Designing a minibinder against a Uma2 family endonuclease

The target is a Uma2 family endonuclease from Streptomycetaceae.

Target sequence: MERIPDSEETVRHLYSALRPARVSPYAANVERCVLLDKDNTTKPDVVVFDKTGLDVFELECVPPEAVALAVEVVSHGTRAADRFRKPGQYAEKGIPCYWRVERGLDDLPVVHEFHRDEEKGVYLPVARHEGVLRTSVPYPVEIDLAQVVEL

Starting binder sequence: GIEEEVKKKIRKYLEKLKKEGRLGESAEELQFILTTRFSLDFEDDEEKVKKIVKEVYNEFMKEHQ

Backbone model:
């Protein structure tokens, strides 16, 4: 593995790795808006949501109560100020899991995994993943963080 | 049919991207975004949606270049 993925390649790889099995209630999208309130939306770089009871054909923005995971790749179109604002909005809306993806010391992706504290309504750090991400929330995944999706 | 409705949605999304000044982005990246977004509308048949997206994207770009 000689190439370092750029942020768009990282987003595509994470999306591809997060696509659930056919029998799962979960779906993943890139550039899918989440409805914060009637006048405000946001677009996580990758969103994983429970599609149970949703009309996915007509769906424009995902309701926040359906979202299981929001992923932000820091350098993927994200201004520095938005780096802190978006996770705050996700936690306020009850989104249970958040990943912040940054470049590590070797410029390869590092995933910081956060779970929402129900009592405080804020994200608490759970794990830092480099090389290979392994987690069971929102469902079991194993992701080689240095891989890229071929076009 | 649902295929024609998906094509209409792809075109509407491309019009939105045009208004946002995003049609200059990589054709490969835009087609990826469209494919992932509309695969859910087409029973999660990503390969079929990819073919439809490529067709509609190419037609749209010829009409709007």
């Amino acid at each position: 593995m000689e190439r370092i993925p750029d942020s768009e390649e990282t987003v595509r790889h994470l999306y591809s790795a997060l696509r659930p099995a056919r029998v799962s209630p979960y779906a993943a999208n890139v550039e899918r808006c989440v409805l914060l309130d009637k006048d405000n939306t946001t677009k996580p770089d990758v969103v994983v949501f429970d599609k149970t009871g949703l009309d996915v054909f007509e769906l424009e923005c995902v309701p926040p109560e359906a979202v299981a995971l929001a992923v932000e790749v820091v350098s993927h179109g994200t201004r520095a100020a938005d780096r802190f604002r978006k996770p705050g909005q996700y936690a306020e809306k009850g989104i249970p899991c958040y990943w912040r993806v940054e470049r590590g010391l070797d410029d390869l992706p590092v995933v910081h995994e956060f779970h929402r504290d129900e009592e405080k309504g804020v994200y608490l750090p759970v794990a830092r993943h480099e090389g290979v991400l392994r987690t069971s929330v929102p469902y079991p995944v194993e992701i080689d963080l240095a891989q890229v999706v071929e076009l | 049919g649902i295929e024609e409705e998906v094509k209409k949605k792809i075109r509407k999304y491309l019009e939105k991207l045009k208004k946002e000044g995003r049609l200059g982005e990589s054709a490969e990246e835009l087609q990826f975004i469209l494919t992932t977004r509309f695969s859910l509308d087409f029973e999660d048949d990503e390969e079929k949606v990819k073919k439809i997206v490529k067709e509609v994207y190419n037609e749209f770009m010829k009409e709007h270049q």

Every structure and every statement about binding here comes from computation, not measurement.

Trial 1. Changing binder leucine 40 to tyrosine lowers predicted affinity relative to the starting design. Leu40, in helix 2, rests against target Ala27 and Val56, whereas the variant cannot be placed reliably on the target. The larger, more polar ring may not fit this nonpolar spot. Leucine stays.

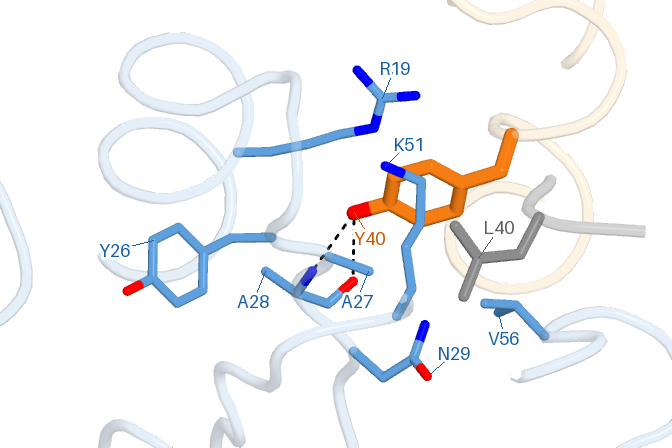
Leucine 40 to tyrosine near target Ala27 and Val56, with the old side chain gray, the new one orange and target residues blue. Here and below, any dashes link polar atoms that lie close in one sampled model; only those that persist from model to model count as bonds in the text.

Trial 2. With glutamate 5 to arginine, glutamate 29 to tyrosine and phenylalanine 32 to leucine, the binder is predicted to engage the target far more strongly. In helix 2, Glu29 pairs with target Arg12 but sits beside the like-charged Glu8. Tyr29 removes that repulsion, lies against target Glu8, Val11, Val30 and Glu31, and hydrogen-bonds to Glu31. Leu32 keeps the phenylalanine's contacts with target Arg12, Tyr15 and Val30, and position 5, in helix 1, still touches target Phe57. The credit cannot be divided, and all three substitutions enter the running best.

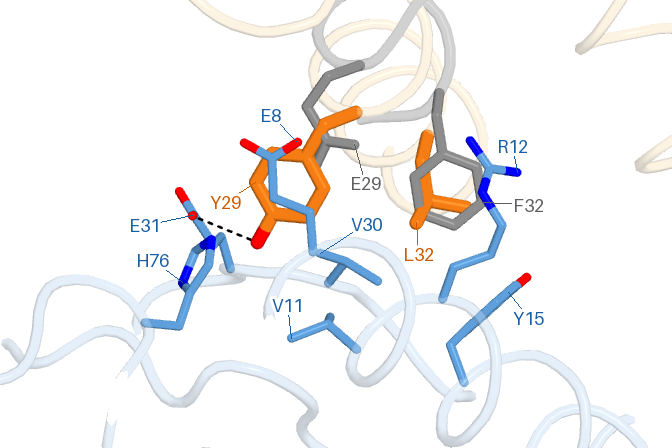
Glutamate 29 to tyrosine and phenylalanine 32 to leucine among target Glu8, Val11, Arg12, Tyr15, Val30 and Glu31.

Trial 3. With serine 39 to aspartate, the modelled interaction loses strength against the running best. Ser39, in helix 2, has no lasting target contact. Asp39 gains a salt bridge to target Arg19, but binder Glu46 loses its packing against target Tyr15. Since Glu46 already pairs with Arg19, a second acid may simply compete with it. Serine stays.

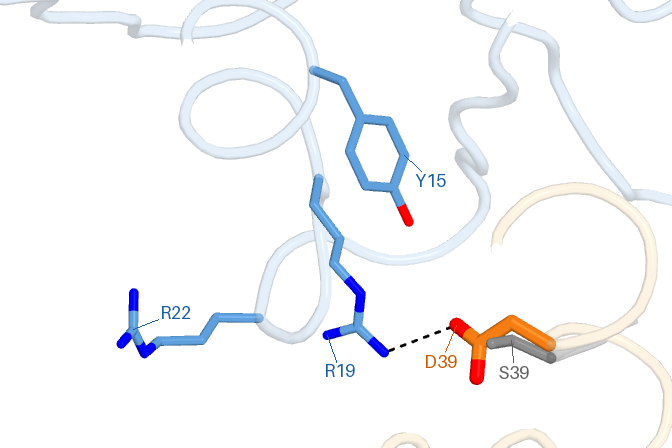
Serine 39 to aspartate beside target Tyr15, Arg19 and Arg22.

Trial 4. The tyrosine 29 to alanine variant shows greatly reduced predicted binding, and no dependable bound structure emerges. A methyl group can replace neither the ring's packing across target Glu8, Val11, Val30 and Glu31 nor its hydrogen bond. Tyr29 thus appears to be an anchor, and it is kept.

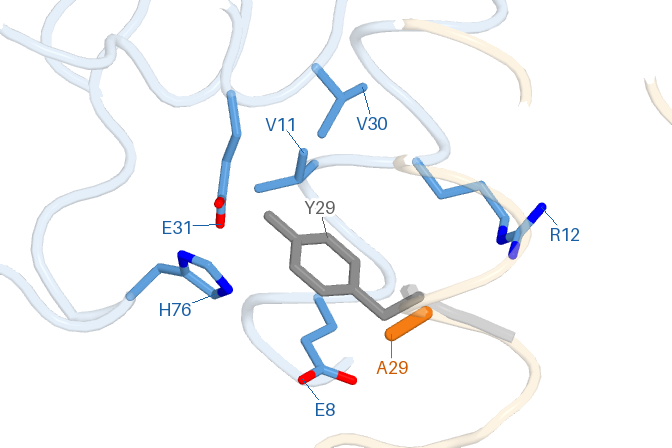
Tyrosine 29 to alanine, laid onto the earlier design's pose, near target Glu8, Val11, Val30 and Glu31.

Trial 5. With arginine 37 to glutamine in place, the target is predicted to be engaged better than by the running best. Arg37, in helix 2, forms a salt bridge with target Glu60 but presses against the positive Arg32. Gln37 gives up the bridge, packs against target Asn29 and Arg32, and hydrogen-bonds to the backbone of Val30 and Glu31, while its own backbone bonds to Arg32. A neutral amide probably wins by making these bonds without repulsion. It is carried forward.

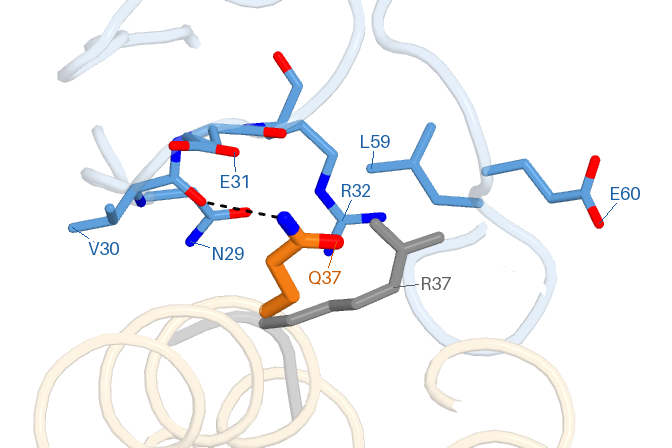
Arginine 37 to glutamine beside target Asn29, Val30, Glu31, Arg32 and Glu60.

Trial 6. Together, tyrosine 29 to tryptophan, glutamine 37 to arginine and aspartate 41 to asparagine produce weaker predicted binding. Trp29 retains the tyrosine's contacts and also reaches target His76. Asn41, in helix 2, stays against target Phe57 and adds a hydrogen bond to the Val56 backbone. Arg37, however, trades the glutamine's hydrogen bonds for its old pairing with target Glu60 and repulsion from Arg32. Trial 5 makes this reversal the likeliest cause, though it is not isolated here. None is kept.

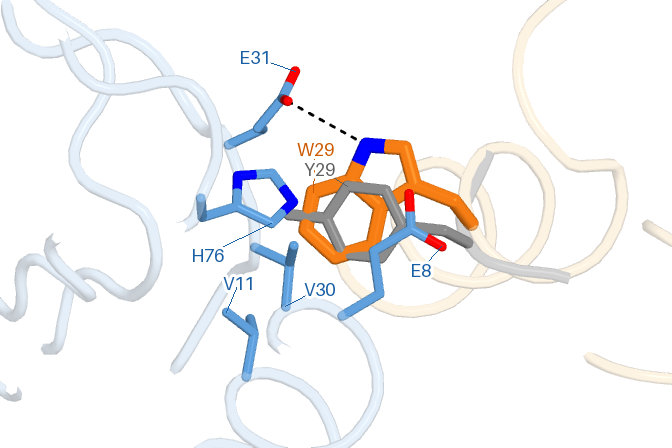
Tyrosine 29 to tryptophan among target Glu8, Val11, Val30, Glu31 and His76.

Trial 7. Combining arginine 5 to glycine, glutamine 37 to aspartate and glutamate 46 to lysine makes predicted affinity much lower, with no trustworthy pose. Glycine has no side chain to offer target Phe57 and can loosen a helix. Aspartate cannot donate the glutamine's hydrogen bonds. Glu46, in helix 3, binds target Tyr15 and Arg19, and a lysine would likely repel the latter. Any of these could contribute, and all are dropped.

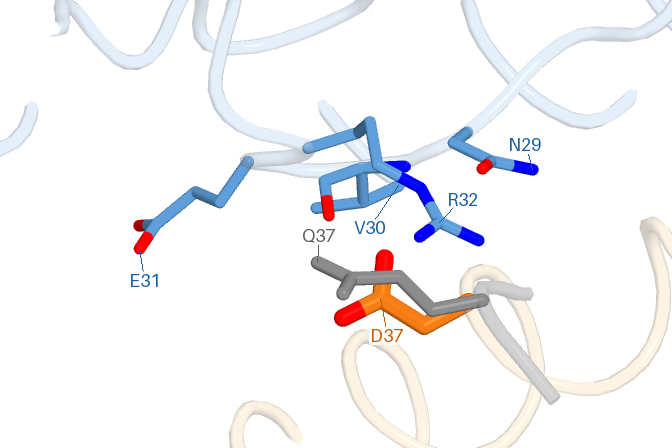
Glutamine 37 to aspartate, laid onto the earlier design's pose, beside target Asn29, Val30, Glu31 and Arg32.

Trial 8. With isoleucine 33 to tryptophan, aspartate 44 to glutamate and glutamate 46 to lysine, the binder is expected to engage the target far less strongly. In helix 2, Ile33 touches target Glu31, while Trp33 packs against and hydrogen-bonds to both Val30 and Glu31. But loop residue 44 loses its bonds to target Arg19 and Lys51, and Lys46 turns a salt bridge with Arg19 into repulsion. The binder shifts, and its Asp41 leaves target Phe57. Charge reversal is a plausible but unproven cause, and the set is discarded.

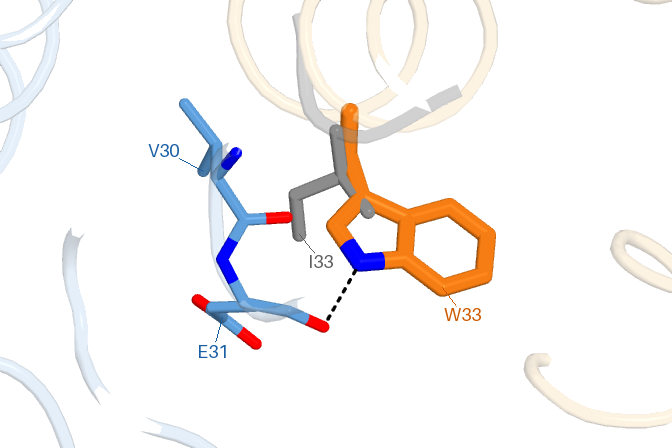
Isoleucine 33 to tryptophan beside target Val30 and Glu31.

Trial 9. With glutamate 20 to aspartate, the predicted interaction loses strength. Glu20, in helix 1, forms a salt bridge with target Lys43. Aspartate has the same charge but is one carbon shorter and makes no stable contact, which suggests that reach matters here. Glutamate stays.

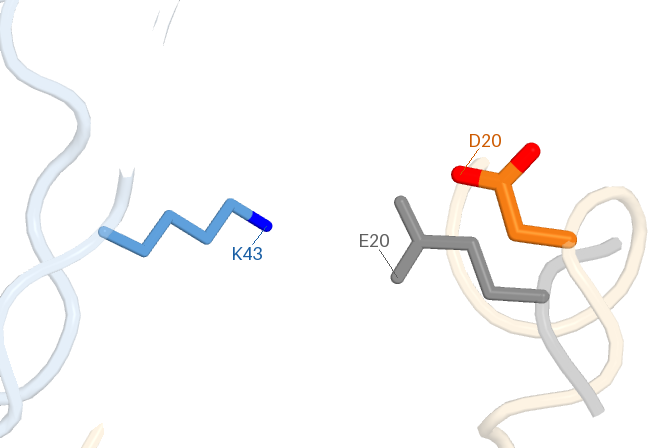
Glutamate 20 to aspartate near target Lys43.

Trial 10. The isoleucine 2 to phenylalanine variant shows sharply reduced predicted binding. Ile2, at the start of helix 1, only grazes target Phe57, and Phe2 finds no consistent partner. The salt bridge from binder Glu20 to target Lys43 also disappears, but the contacts do not explain so large a drop. Isoleucine stays.

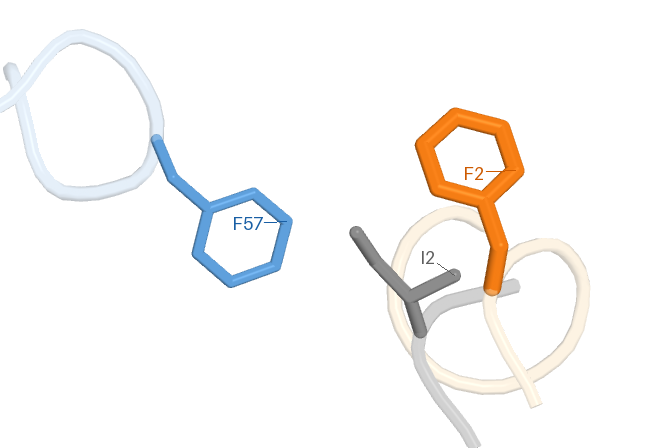
Isoleucine 2 to phenylalanine near target Phe57.

Trial 11. With threonine 36 to serine in place, the target is modelled as engaged about as well as by the running best. Both residues, in helix 2, pack against target Tyr15, Asn29 and Val30, bond through their backbone to Asn29, and hydrogen-bond to the Val30 backbone. The shared hydroxyl seems to matter more than threonine's methyl group. The running best is unchanged.

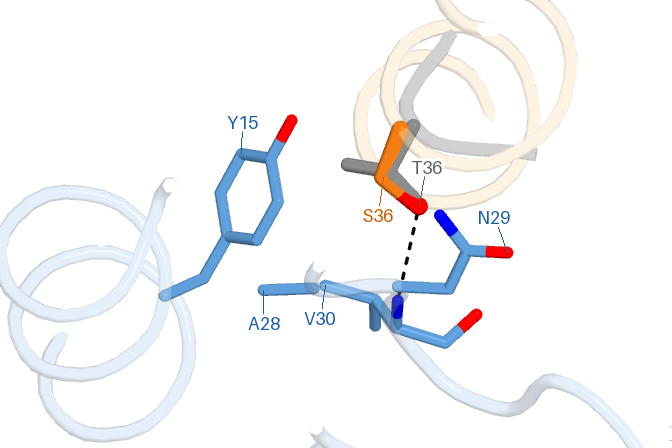
Threonine 36 to serine beside target Tyr15, Ala28, Asn29 and Val30.

Trial 12. Changing lysine 12 to threonine leaves predicted binding essentially unaltered. Lys12, in helix 1, just brushes target Glu60, and Thr12 has no regular contact, so the position probably contributes little. Lysine is retained.

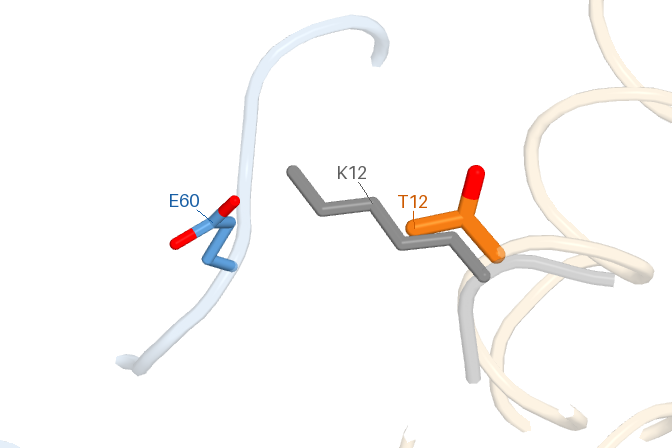
Lysine 12 to threonine near target Glu60.

Trial 13. Combining glutamate 20 to aspartate, isoleucine 33 to arginine and glutamate 46 to methionine gives much lower predicted affinity. Asp20 again misses target Lys43. Arg33 gains a salt bridge to target Glu31 but approaches the positive Lys43. Met46 packs against target Tyr15, Arg19 and Leu151, yet lacks the glutamate's hydrogen bond and salt bridge. Asp20 is unfavorable alone, and the other two may deepen the loss. None is adopted.

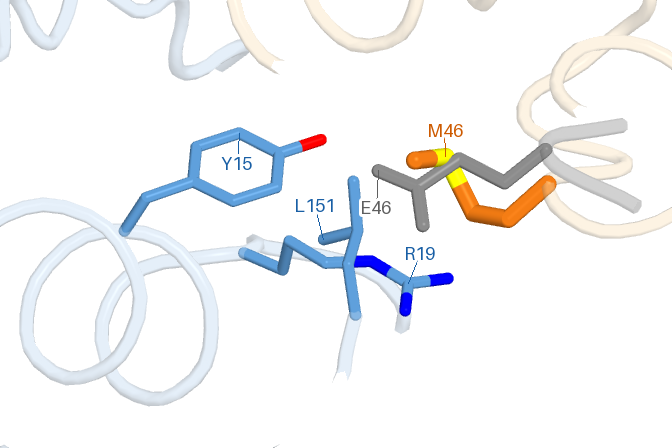
Glutamate 46 to methionine among target Tyr15, Arg19 and Leu151.

Trial 14. The aspartate 41 to isoleucine variant is predicted to engage the target more strongly than the running best does. Both side chains lie against target Phe57, but a hydrocarbon probably suits that aromatic ring better than a carboxylate, which is costly to strip of water. Binder Leu40 also gains contact with target Phe49, and binder Lys9 forms a salt bridge with target Glu58. Ile41 is carried forward.

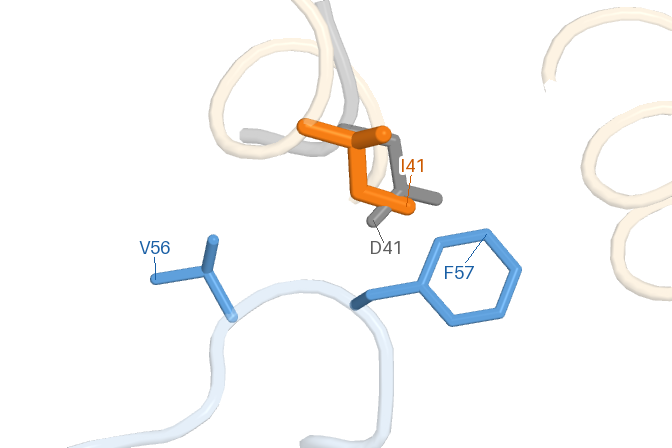
Aspartate 41 to isoleucine beside target Val56 and Phe57.

Trial 15. With threonine 36 to serine, now alongside Ile41, the modelled interaction roughly keeps the strength of the running best. Serine again preserves the contacts with target Tyr15, Asn29 and Val30, although binder Glu46 stops packing against Tyr15. Threonine stays.

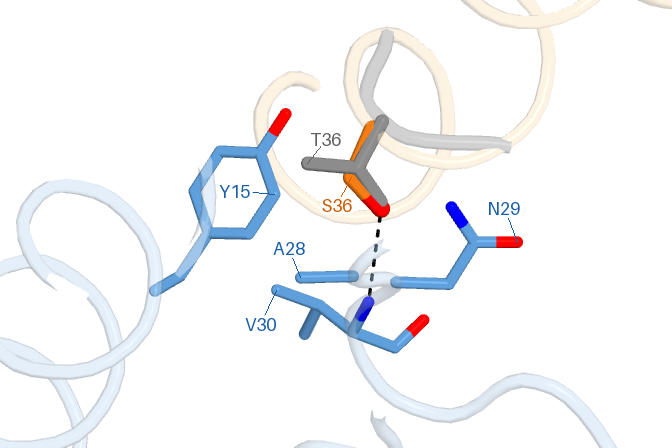
Threonine 36 to serine near target Tyr15, Asn29 and Val30.

Trial 16. The threonine 36 to leucine variant shows reduced predicted binding. Leu36 packs against target Arg12, Tyr15 and Val30 and keeps the backbone bond to Asn29, but has no hydroxyl for the Val30 backbone. Binder Tyr29 also loses target Val11, and binder Glu20 loses target Lys43. Given the serine results, this site appears to prefer a small hydroxyl-bearing residue. Threonine is kept.

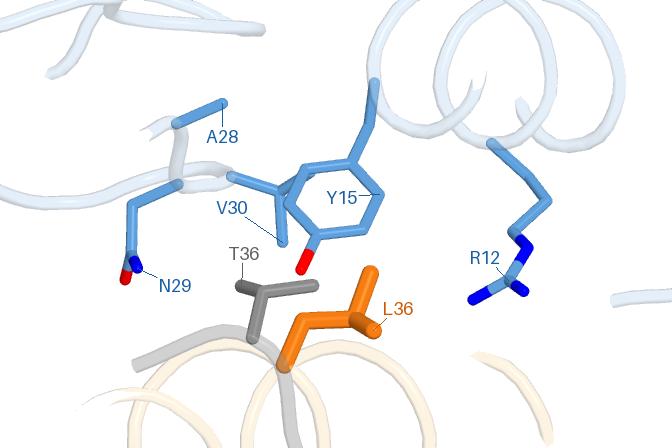
Threonine 36 to leucine among target Arg12, Tyr15, Asn29 and Val30.

Trial 17. With threonine 36 to serine, aspartate 44 to glycine and glutamate 46 to aspartate in place, the target is predicted to be engaged about equally well. Ser36 keeps the threonine's contacts. Gly44 gives up salt bridges to target Arg22 and Lys51 and only skims Arg19. Asp46 loses target Tyr15 but still pairs with Arg19. This suggests that the charge at 46 matters more than the bridges from 44. The running best stands.

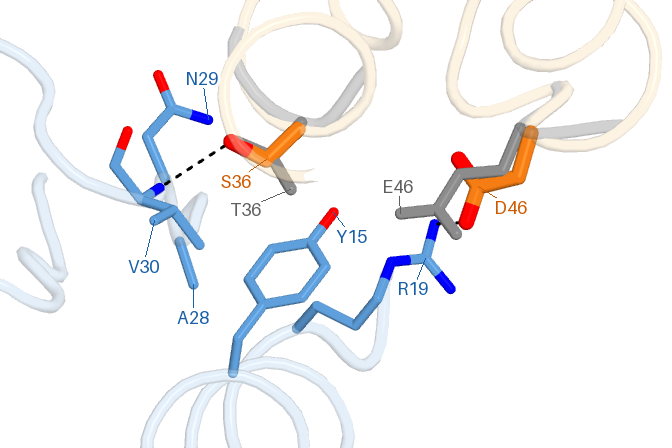
Threonine 36 to serine and glutamate 46 to aspartate near target Tyr15, Arg19, Asn29 and Val30.

The best design overall comes from trial 14. It carries the substitutions to Arg5, Tyr29, Leu32, Gln37 and Ile41, has a confidently modelled interface, and is predicted to bind far better than the starting design.

Final binder sequence: GIEERVKKKIRKYLEKLKKEGRLGESAEYLQLILTTQFSLIFEDDEEKVKKIVKEVYNEFMKEHQ

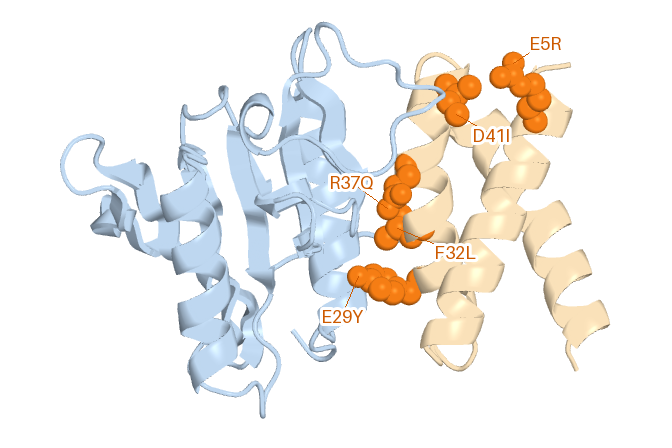
The final complex, with the target pale blue, the binder pale orange and side chains that differ from the start as orange spheres.

For this target, the predictions favor an interface carried by binder helix 2. They favor tyrosine at 29 across target Glu8, Val11, Val30 and Glu31, threonine or serine at 36, and neutral glutamine at 37 to hydrogen-bond to the target backbone beside Arg32. Nonpolar side chains fill out this face: leucine at 32 against target Tyr15 and Val30, leucine at 40 against Phe49 and Val56, and isoleucine at 41 against Phe57. Around it, they favor glutamate at 20, long enough to reach target Lys43, and probably an acid at 46 for target Arg19. Binder positions 12 and 44 look more forgiving.

The predictions argue against alanine at 29, leucine at 36, arginine at 37, aspartate at 20 or 39, phenylalanine at 2 and tyrosine at 40. Lysine or methionine at 46 is also suspect, though both are tested only in combination.